# Tuning a minibinder against a phage head closure protein

The target is the phage head closure protein of Zavarzinella formosa, or possibly one domain of it: MPKCGKYAPGKMDKRVAIQSVTRVSDGQGGFTDSWATDATVWANVNPTKGWEKFQAQQTQTPVTHKITIRYRSGITTKQRVLFGSRVFNIKEALNPDEANAFLELQAIEQQ

The starting minibinder has 94 residues: GRELVIDIHDKKGNVYRFRELRAEGDAVRARMIVRRKGRPRPERYEAAIRLEDGRAVETVYRRDRRGRLIPLFARTSRAYRILLEQYFAFAASQ

Computed backbone of the complex, before any changes:
């Protein structure tokens, strides 16, 4: 069971948009991505700690941030998080202890 | 409001990002930010996209140092028709 202190509501003080993409091929070797907001939610946006970066570099593309929101169904790795002008591509959505209380989004900030 | 951002990826790897899309008269206007493959600096333009004789035509503008919109060129592509369709579908859903 996640403890209140780990995911305390006071630590979720950033307002972020969760966005989905629609991709359409142009038939000429290109494509068009249309990003629309699915929901705007409170989140904790936290840089990945050093030891987590080290492990990620050894096995796959390193994530840069951990973004925690209250539980929602339907979050996928095809979505992204927008915080102001900052874009975070979701690589994994974890449901700690399968408790349906919070989602921990492992994300890569797009430069 | 909800923001819609449309990225057109061409076959050469360039990305044309359209922001602040809005209908004005017979056109959809937007800011266009161009990121060319292999170039570090983005280019910034204004765009107007309209149907002309059944084709989606984009007119590209730059601002001069006095803030005036200077038309540079116009072009057509299936990508601009897709953009218009996506914009109006989004607008209808709001």
């Amino acid at each position: 069971m996640p403890k209140c202190g780990k995911y305390a509501p006071g630590k979720m003080d950033k307002r972020v948009a969760i966005q989905s993409v629609t991709r359409v091929s142009d038939g000429q070797g290109g494509f068009t991505d249309s990003w629309a907001t699915d929901a705007t939610v409170w989140a904790n946006v936290n840089p990945t700690k050093g030891w987590e970066k080290f492990q990620a570099q050894q096995t796959q593309t390193p994530v840069t941030h951990k973004i925690t929101i209250r539980y929602r169904s339907g979050i996928t790795t095809k979505q992204r998080v927008l915080f102001g002008s900052r874009v975070f591509n979701i690589k994994e959505a974890l449901n700690p202890d399968e408790a349906n209380a919070f989602l921990e989004l492992q994300a890569i900030e797009q430069q | 409001g909800r923001e819609l951002v449309i990225d057109i990826h061409d076959k050469k790897g360039n990305v044309y990002r359209f922001r602040e899309l809005r209908a004005e008269g017979d056109a959809v206007r937007a800011r266009m930010i161009v990121r060319r493959k292999g170039r570090p600096r983005p280019e910034r333009y204004e765009a107007a996209i309209r149907l002309e004789d059944g084709r989606a035509v984009e007119t590209v503008y730059r601002r001069d140092r006095r803030g005036r919109l200077i038309p540079l060129f116009a072009r057509t592509s299936r990508a601009y028709r897709i953009l218009l369709e996506q914009y109006f579908a989004f607008a209808a859903s709001q």

The site centers on the edge of a target β-strand running from Phe31 to Thr37. The binder's first strand pairs with it, with binder Val5, Asp7 and His9 making backbone hydrogen bonds to target Trp35, Asp33 and Phe31, respectively. Alongside, the binder's helix rests Ile82, Gln86 and Phe90 on the target surface.

All structures and binding outcomes here are computer predictions rather than measurements. Each mutant is made from, and compared with, the best design so far, called the incumbent.

## 1. Asp7Glu

Binder Asp7 holds target Asp33 through its backbone alone. Under Asp7Glu, predicted binding is better, and this mutant becomes the incumbent.

Glu7 keeps the backbone bond, forms a salt bridge with target Arg80, and both lies against and hydrogen-bonds to target Trp35. Binder Arg17 also gains a hydrogen bond to the backbone of target Ser85. The extra methylene probably lets the carboxylate reach partners that outweigh the nearby negative charge of Asp33.

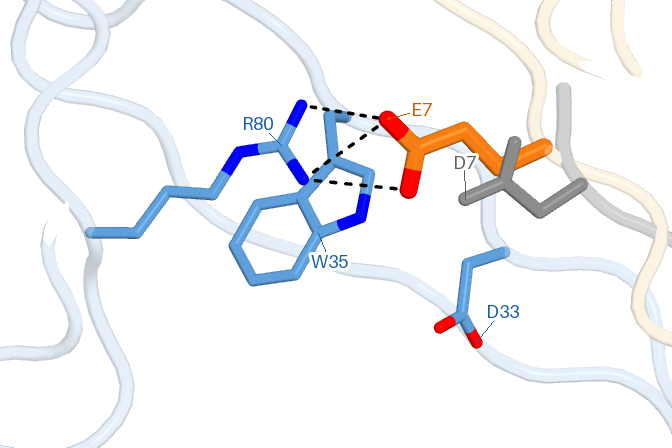
Asp7Glu, with the old side chain in gray, the new one in orange, and target Asp33, Trp35 and Arg80 in blue. These views use one predicted model apiece and draw its polar contacts as dashes; the discussion ignores those that don't recur across predictions.

## 2. Leu72Ile + Arg75Leu + Arg78Asn + Phe88Tyr

Of these binder residues, only Arg78 in the helix reaches the target, grazing its loop residues Asp26 and Gly27. Modelling the set suggests much poorer binding.

No reliable complex emerges, so there are no new contacts to read. Losing a positive charge near Asp26 could matter, as could disturbing the binder's own fold.

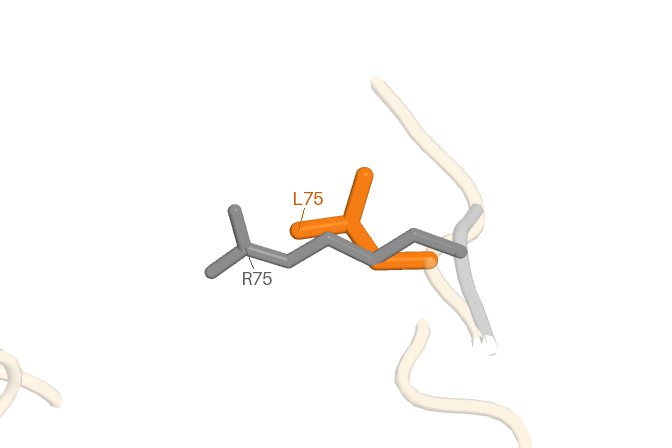
Arg75Leu overlaid on the earlier pose, with no target residue near enough to draw.

## 3. Gln86Phe

Gln86, on the binder's helix, rests against target Ser34. Gln86Phe is predicted to strongly disfavor binding.

The model cannot place this mutant with confidence. In this sequence background, a rigid ring may be harder to accommodate than a flexible amide, but the contacts do not establish a cause.

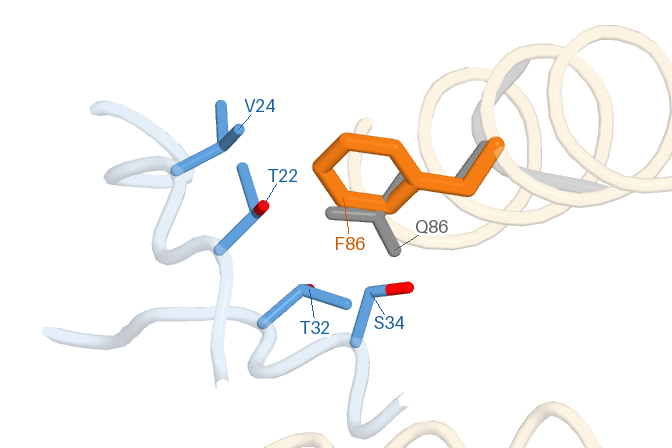
Gln86Phe overlaid on the earlier pose, with target Thr22, Val24, Thr32 and Ser34.

## 4. Ile8Phe

Binder Ile8 sits in the pairing strand, against target Thr32. For the Ile8Phe mutant, computed binding strength shrinks sharply.

The docking becomes uncertain. Isoleucine is compact and suits a β-strand, and a phenyl ring may be too large for the space beside Thr32.

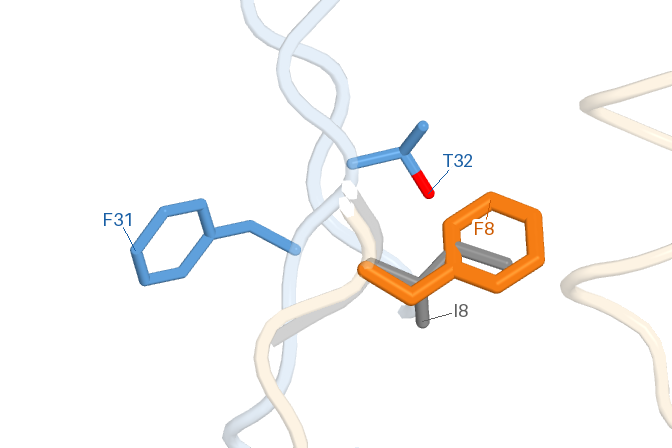
Ile8Phe beside target Phe31 and Thr32.

## 5. Glu3Asp + Ile82Leu + Gln86Arg + Phe90Leu

Binder Glu3 pairs with the backbone of target Thr37. From the helix, Ile82 covers target Val24, Asp26 and Thr32, Gln86 meets target Ser34, and Phe90 brushes target Ala36. Under these changes, predicted binding is far worse.

There is no dependable structure to inspect. Strand and helix are altered together, so the loss cannot be assigned to either.

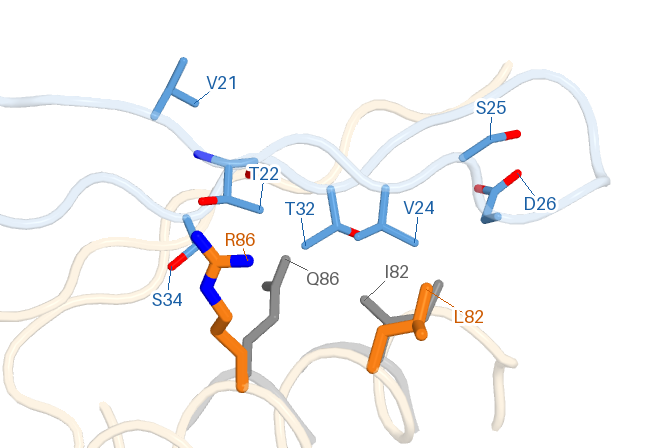
Ile82Leu + Gln86Arg overlaid on the earlier pose, with target residues including Val24, Asp26, Thr32 and Ser34.

## 6. Leu4Val + Glu7Leu + Ile8Leu + Ile82Pro

Binder Leu4 touches target Ala36, Glu7 engages target Asp33, Trp35 and Arg80, and Ile8 and Ile82 converge on target Thr32. Modelling this combination suggests much poorer binding.

No convincing complex forms. Leucine cannot reproduce the Glu7 salt bridge, and proline tends to break a helix, so there is more than one plausible cause.

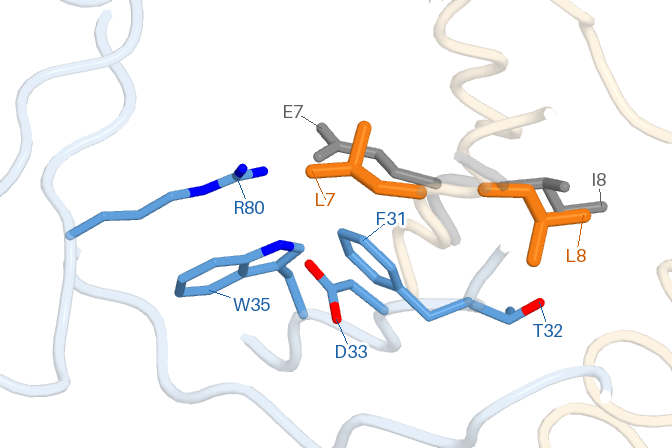
Glu7Leu + Ile8Leu overlaid on the earlier pose, with target Phe31, Thr32, Asp33, Trp35 and Arg80.

## 7. Glu3Gln + Leu4Val + Arg78Glu + Ala79Val

Binder Glu3 and Leu4 meet target Thr37 and Ala36, while Arg78 skims target Asp26 and Gly27, and Ala79 just reaches target Thr32. Together, the changes are predicted to strongly disfavor binding.

The binder's placement is unresolved. Repulsion between the new Glu78 and target Asp26 is one possibility, though this mutant does not isolate it.

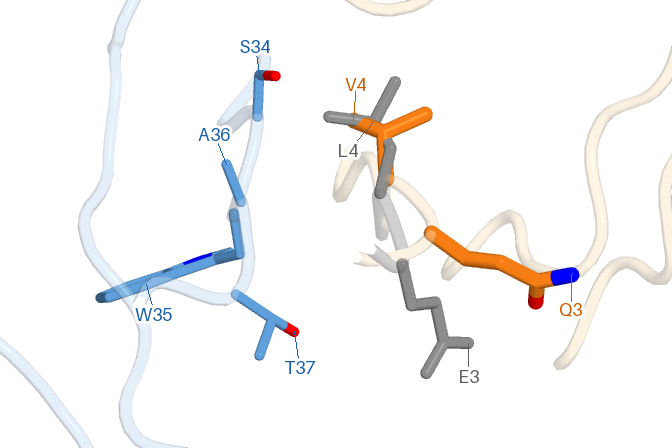
Glu3Gln + Leu4Val overlaid on the earlier pose, along target Ser34 to Thr37.

## 8. Ile6Tyr

Binder Ile6 lies in the middle of the pairing strand, against target Ser34. For the Ile6Tyr mutant, expected binding strength falls steeply.

The model finds no trustworthy arrangement. As at position 8, an aromatic ring replaces a β-branched side chain, and it may crowd the paired strands.

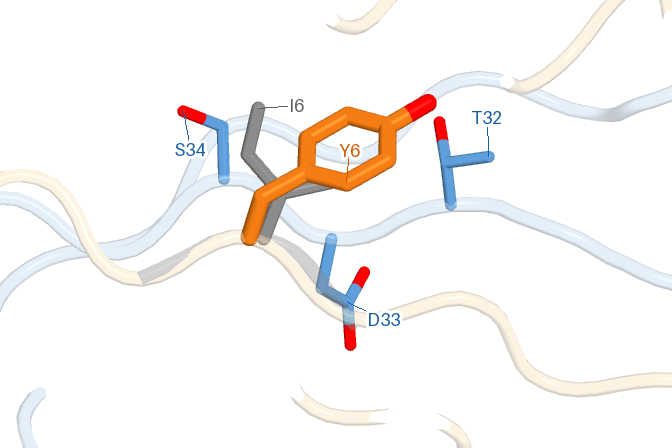
Ile6Tyr beside target Thr32, Asp33 and Ser34.

## 9. Arg78Tyr

Binder Arg78 makes only glancing contact with target Asp26 and Gly27. Under Arg78Tyr, modelled binding is far worse.

The complex is no longer well defined, which so light a contact hardly explains. Arginine may supply a longer-range attraction to Asp26, or help support the start of the binder's helix.

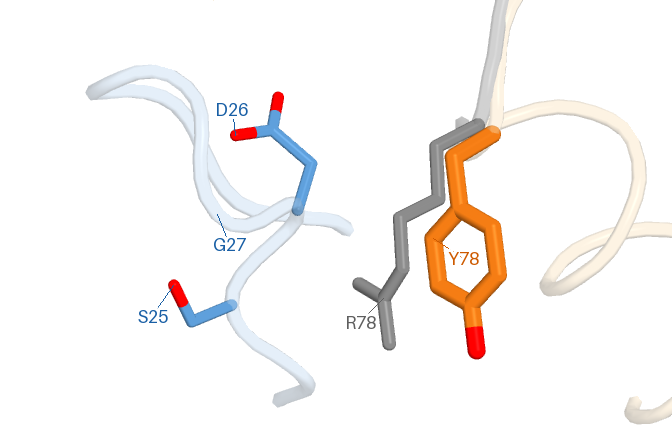
Arg78Tyr overlaid on the earlier pose, with target Ser25, Asp26 and Gly27.

## 10. Arg2Thr + Leu4His + Arg19Ile + Ser77Leu

Binder Leu4 rests on target Ala36. The other contacts are faint: Arg2 with target Thr37, Arg19 with target Leu82 and Gly84, and Ser77 with target Gln28. Modelling these changes suggests much poorer binding.

No reliable pose remains. A polar histidine may suit Ala36 poorly, but any of the other changes could contribute.

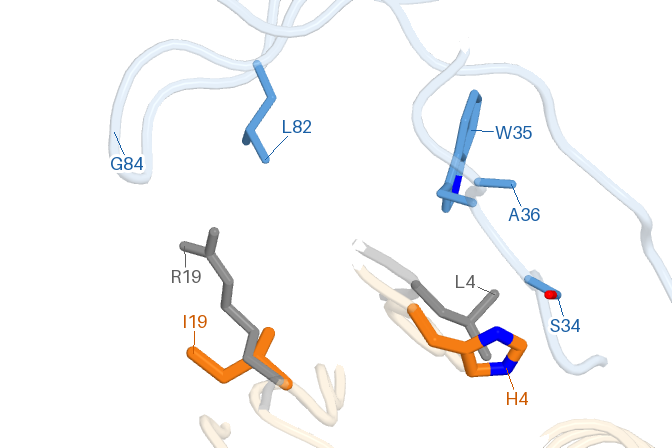
Leu4His + Arg19Ile overlaid on the earlier pose, with target residues including Ala36, Leu82 and Gly84.

## 11. Arg2Tyr

Arg2, in the binder's N-terminal loop, lightly touches target Thr37. Arg2Tyr is predicted to disfavor binding.

Tyr2 does settle against Thr37, so the contacts do not explain the decline. Closer packing at one residue need not improve the whole interface.

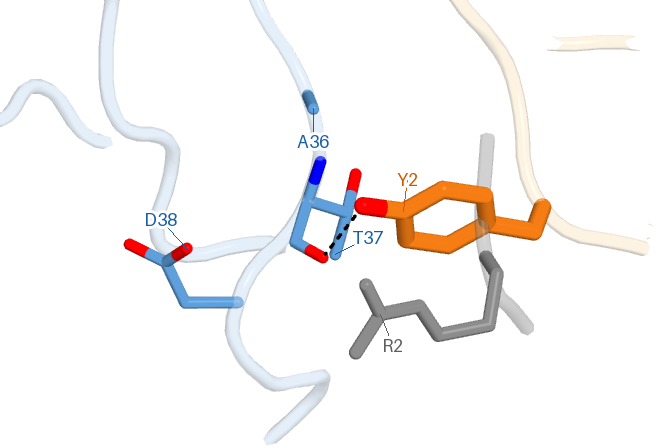
Arg2Tyr beside target Ala36, Thr37 and Asp38.

## 12. Val5Ala

Binder Val5 pairs with the backbone of target Trp35. For the Val5Ala mutant, predicted binding strength shrinks greatly.

The model loses confidence in the complex. Alanine has the same backbone groups but a lower preference for β-strands, so valine may serve to hold the strand in shape for pairing.

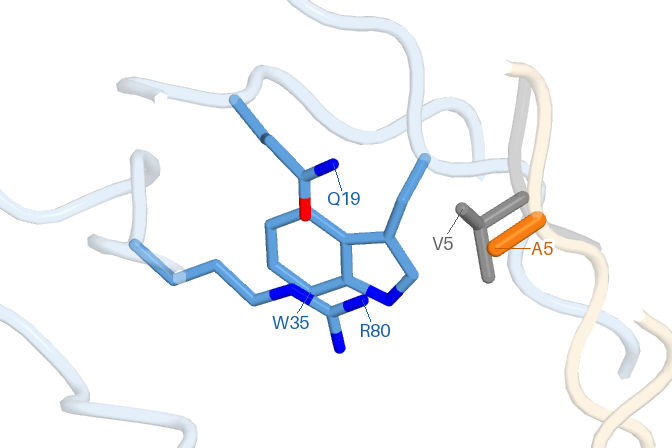
Val5Ala with target Gln19, Trp35 and Arg80.

## 13. Gly1Ala + Glu3Tyr + Glu7Asp + Phe90Tyr

Binder Gly1 has no steady partner, Glu3 pairs with target Thr37, Glu7 engages target Asp33, Trp35 and Arg80, and Phe90 grazes target Ala36. Under these changes, computed binding is worse.

Tyr3 lies against target Ala17 and Thr37 with rearranged hydrogen bonds, and Tyr90 meets Ala36 more fully. Asp7, however, keeps only its backbone bond, and binder Arg17 lets go of target Ser85. This undoes the first mutant's gains and probably contributes to the decline.

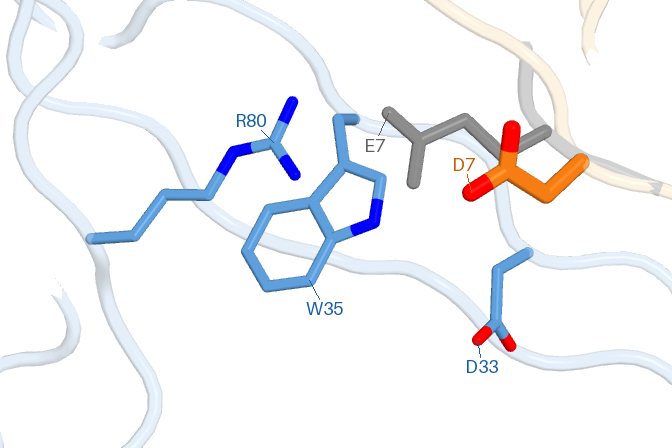
Glu7Asp with target Asp33, Trp35 and Arg80.

## 14. Arg78Trp

Binder Arg78 sits at the fringe of the interface, by target Asp26 and Gly27. Modelling Arg78Trp suggests much poorer binding.

No clear docking results. Asparagine, glutamate, tyrosine and tryptophan all remove the positive charge, which fits an electrostatic role, although only the aromatics are tested alone and their bulk could also matter.

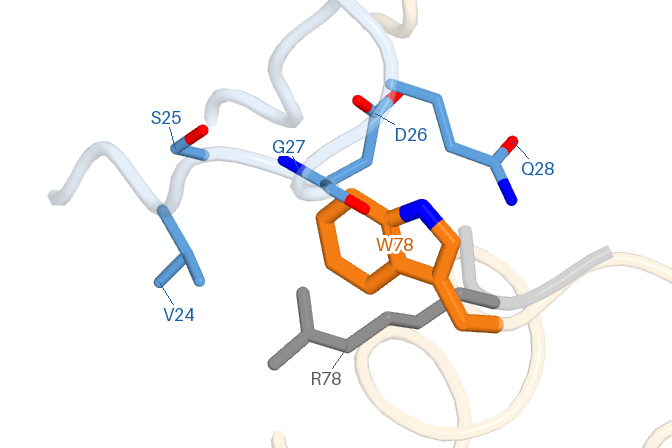
Arg78Trp overlaid on the earlier pose, along target Val24 to Gln28.

## 15. Ile82Ala

Binder Ile82 reaches from the helix to target Val24, Asp26 and Thr32. Ile82Ala is expected to strongly disfavor binding.

The mutant has no secure placement. A methyl group is probably too short to cover this patch, leaving the helix without a hydrophobic anchor.

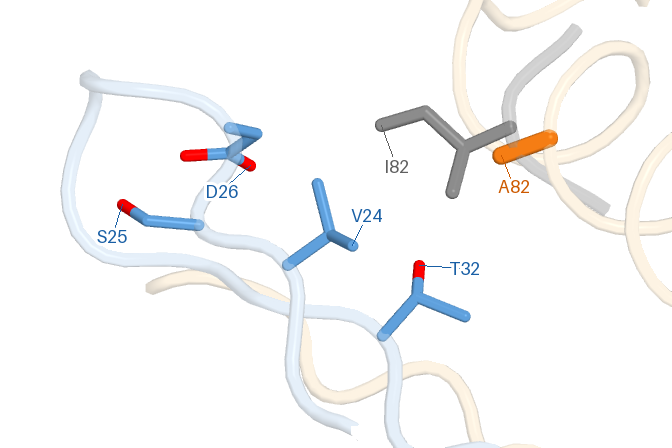
Ile82Ala with target Val24, Ser25, Asp26 and Thr32.

## 16. Arg2Met + Arg55Lys + Gln86Phe + Phe88Arg

Binder Arg2 brushes target Thr37 and Gln86 rests on target Ser34, while Arg55 and Phe88 make no lasting target contact. For this mutant, predicted binding strength grows greatly, and it becomes the incumbent, retaining Glu7.

Phe86 spreads across target Thr22, Val24, Thr32 and Ser34. Met2 lies against Thr37, and binder Leu4 loses its contact with target Ala36. The valine and threonine methyl groups plausibly suit an aromatic ring, yet Gln86Phe alone is strongly unfavorable in the model. Its effect therefore appears to depend on one or more companion changes, and the contacts do not reveal which.

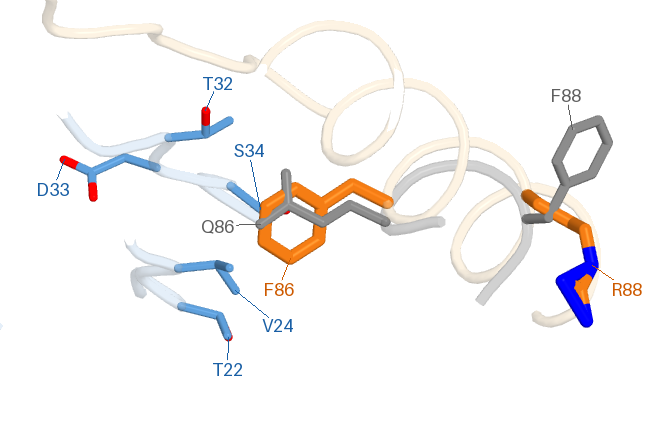
Gln86Phe + Phe88Arg with target Thr22, Val24, Thr32, Asp33 and Ser34.

## 17. Met2His + Val5Ile + Arg35Thr + Ala79Ser

Binder Met2 lies on target Thr37, Val5 pairs with target Trp35, Arg35 leans on target Gln111, and Ala79 skims target Thr32. Under these changes, predicted binding is far worse.

No credible complex is found. The packing of Met2 or Arg35 may be missed, or isoleucine may crowd position 5, but these effects cannot be separated.

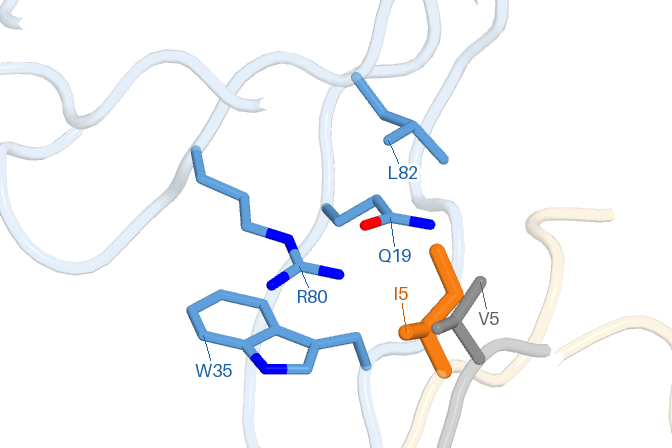
Val5Ile overlaid on the earlier pose, with target Gln19, Trp35, Arg80 and Leu82.

## What the predictions favor

The best design is mutant 16, which carries Arg2Met + Asp7Glu + Arg55Lys + Gln86Phe + Phe88Arg and is predicted to bind far better than the start: GMELVIEIHDKKGNVYRFRELRAEGDAVRARMIVRRKGRPRPERYEAAIRLEDGKAVETVYRRDRRGRLIPLFARTSRAYRILLEFYRAFAASQ

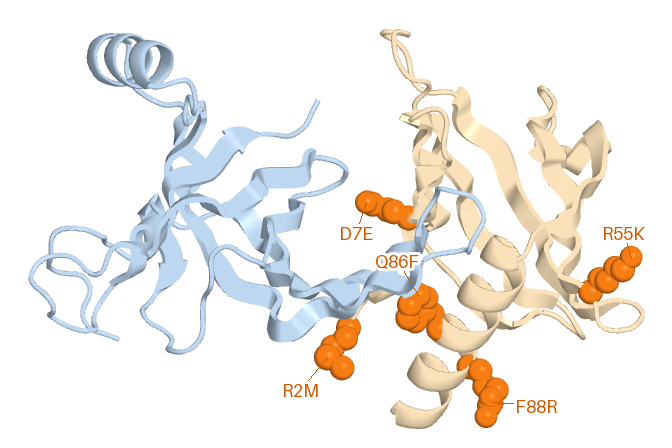
The whole final complex, with the target pale blue, the binder pale orange, and side chains that differ from the start as orange spheres.

The predictions favor a binder that extends the target's sheet, pairing its positions 3, 5, 7 and 9 with target Thr37, Trp35, Asp33 and Phe31. That strand does best with β-branched Val5, Ile6 and Ile8, and with glutamate at position 7, long enough to reach target Trp35 and Arg80.

On the binder's helix, they favor Arg78 near target Asp26 and a substantial aliphatic side chain, Ile82, over target Val24 and Thr32. Phe86 extends that nonpolar cover, but is favored only in the mutant that also has Met2, Lys55 and Arg88, so these are best kept together.

The changes to avoid, on these predictions, are aromatic rings at binder positions 2, 6, 8 and 78, alanine at 5 or 82, the shorter aspartate at 7, and Phe86 introduced alone.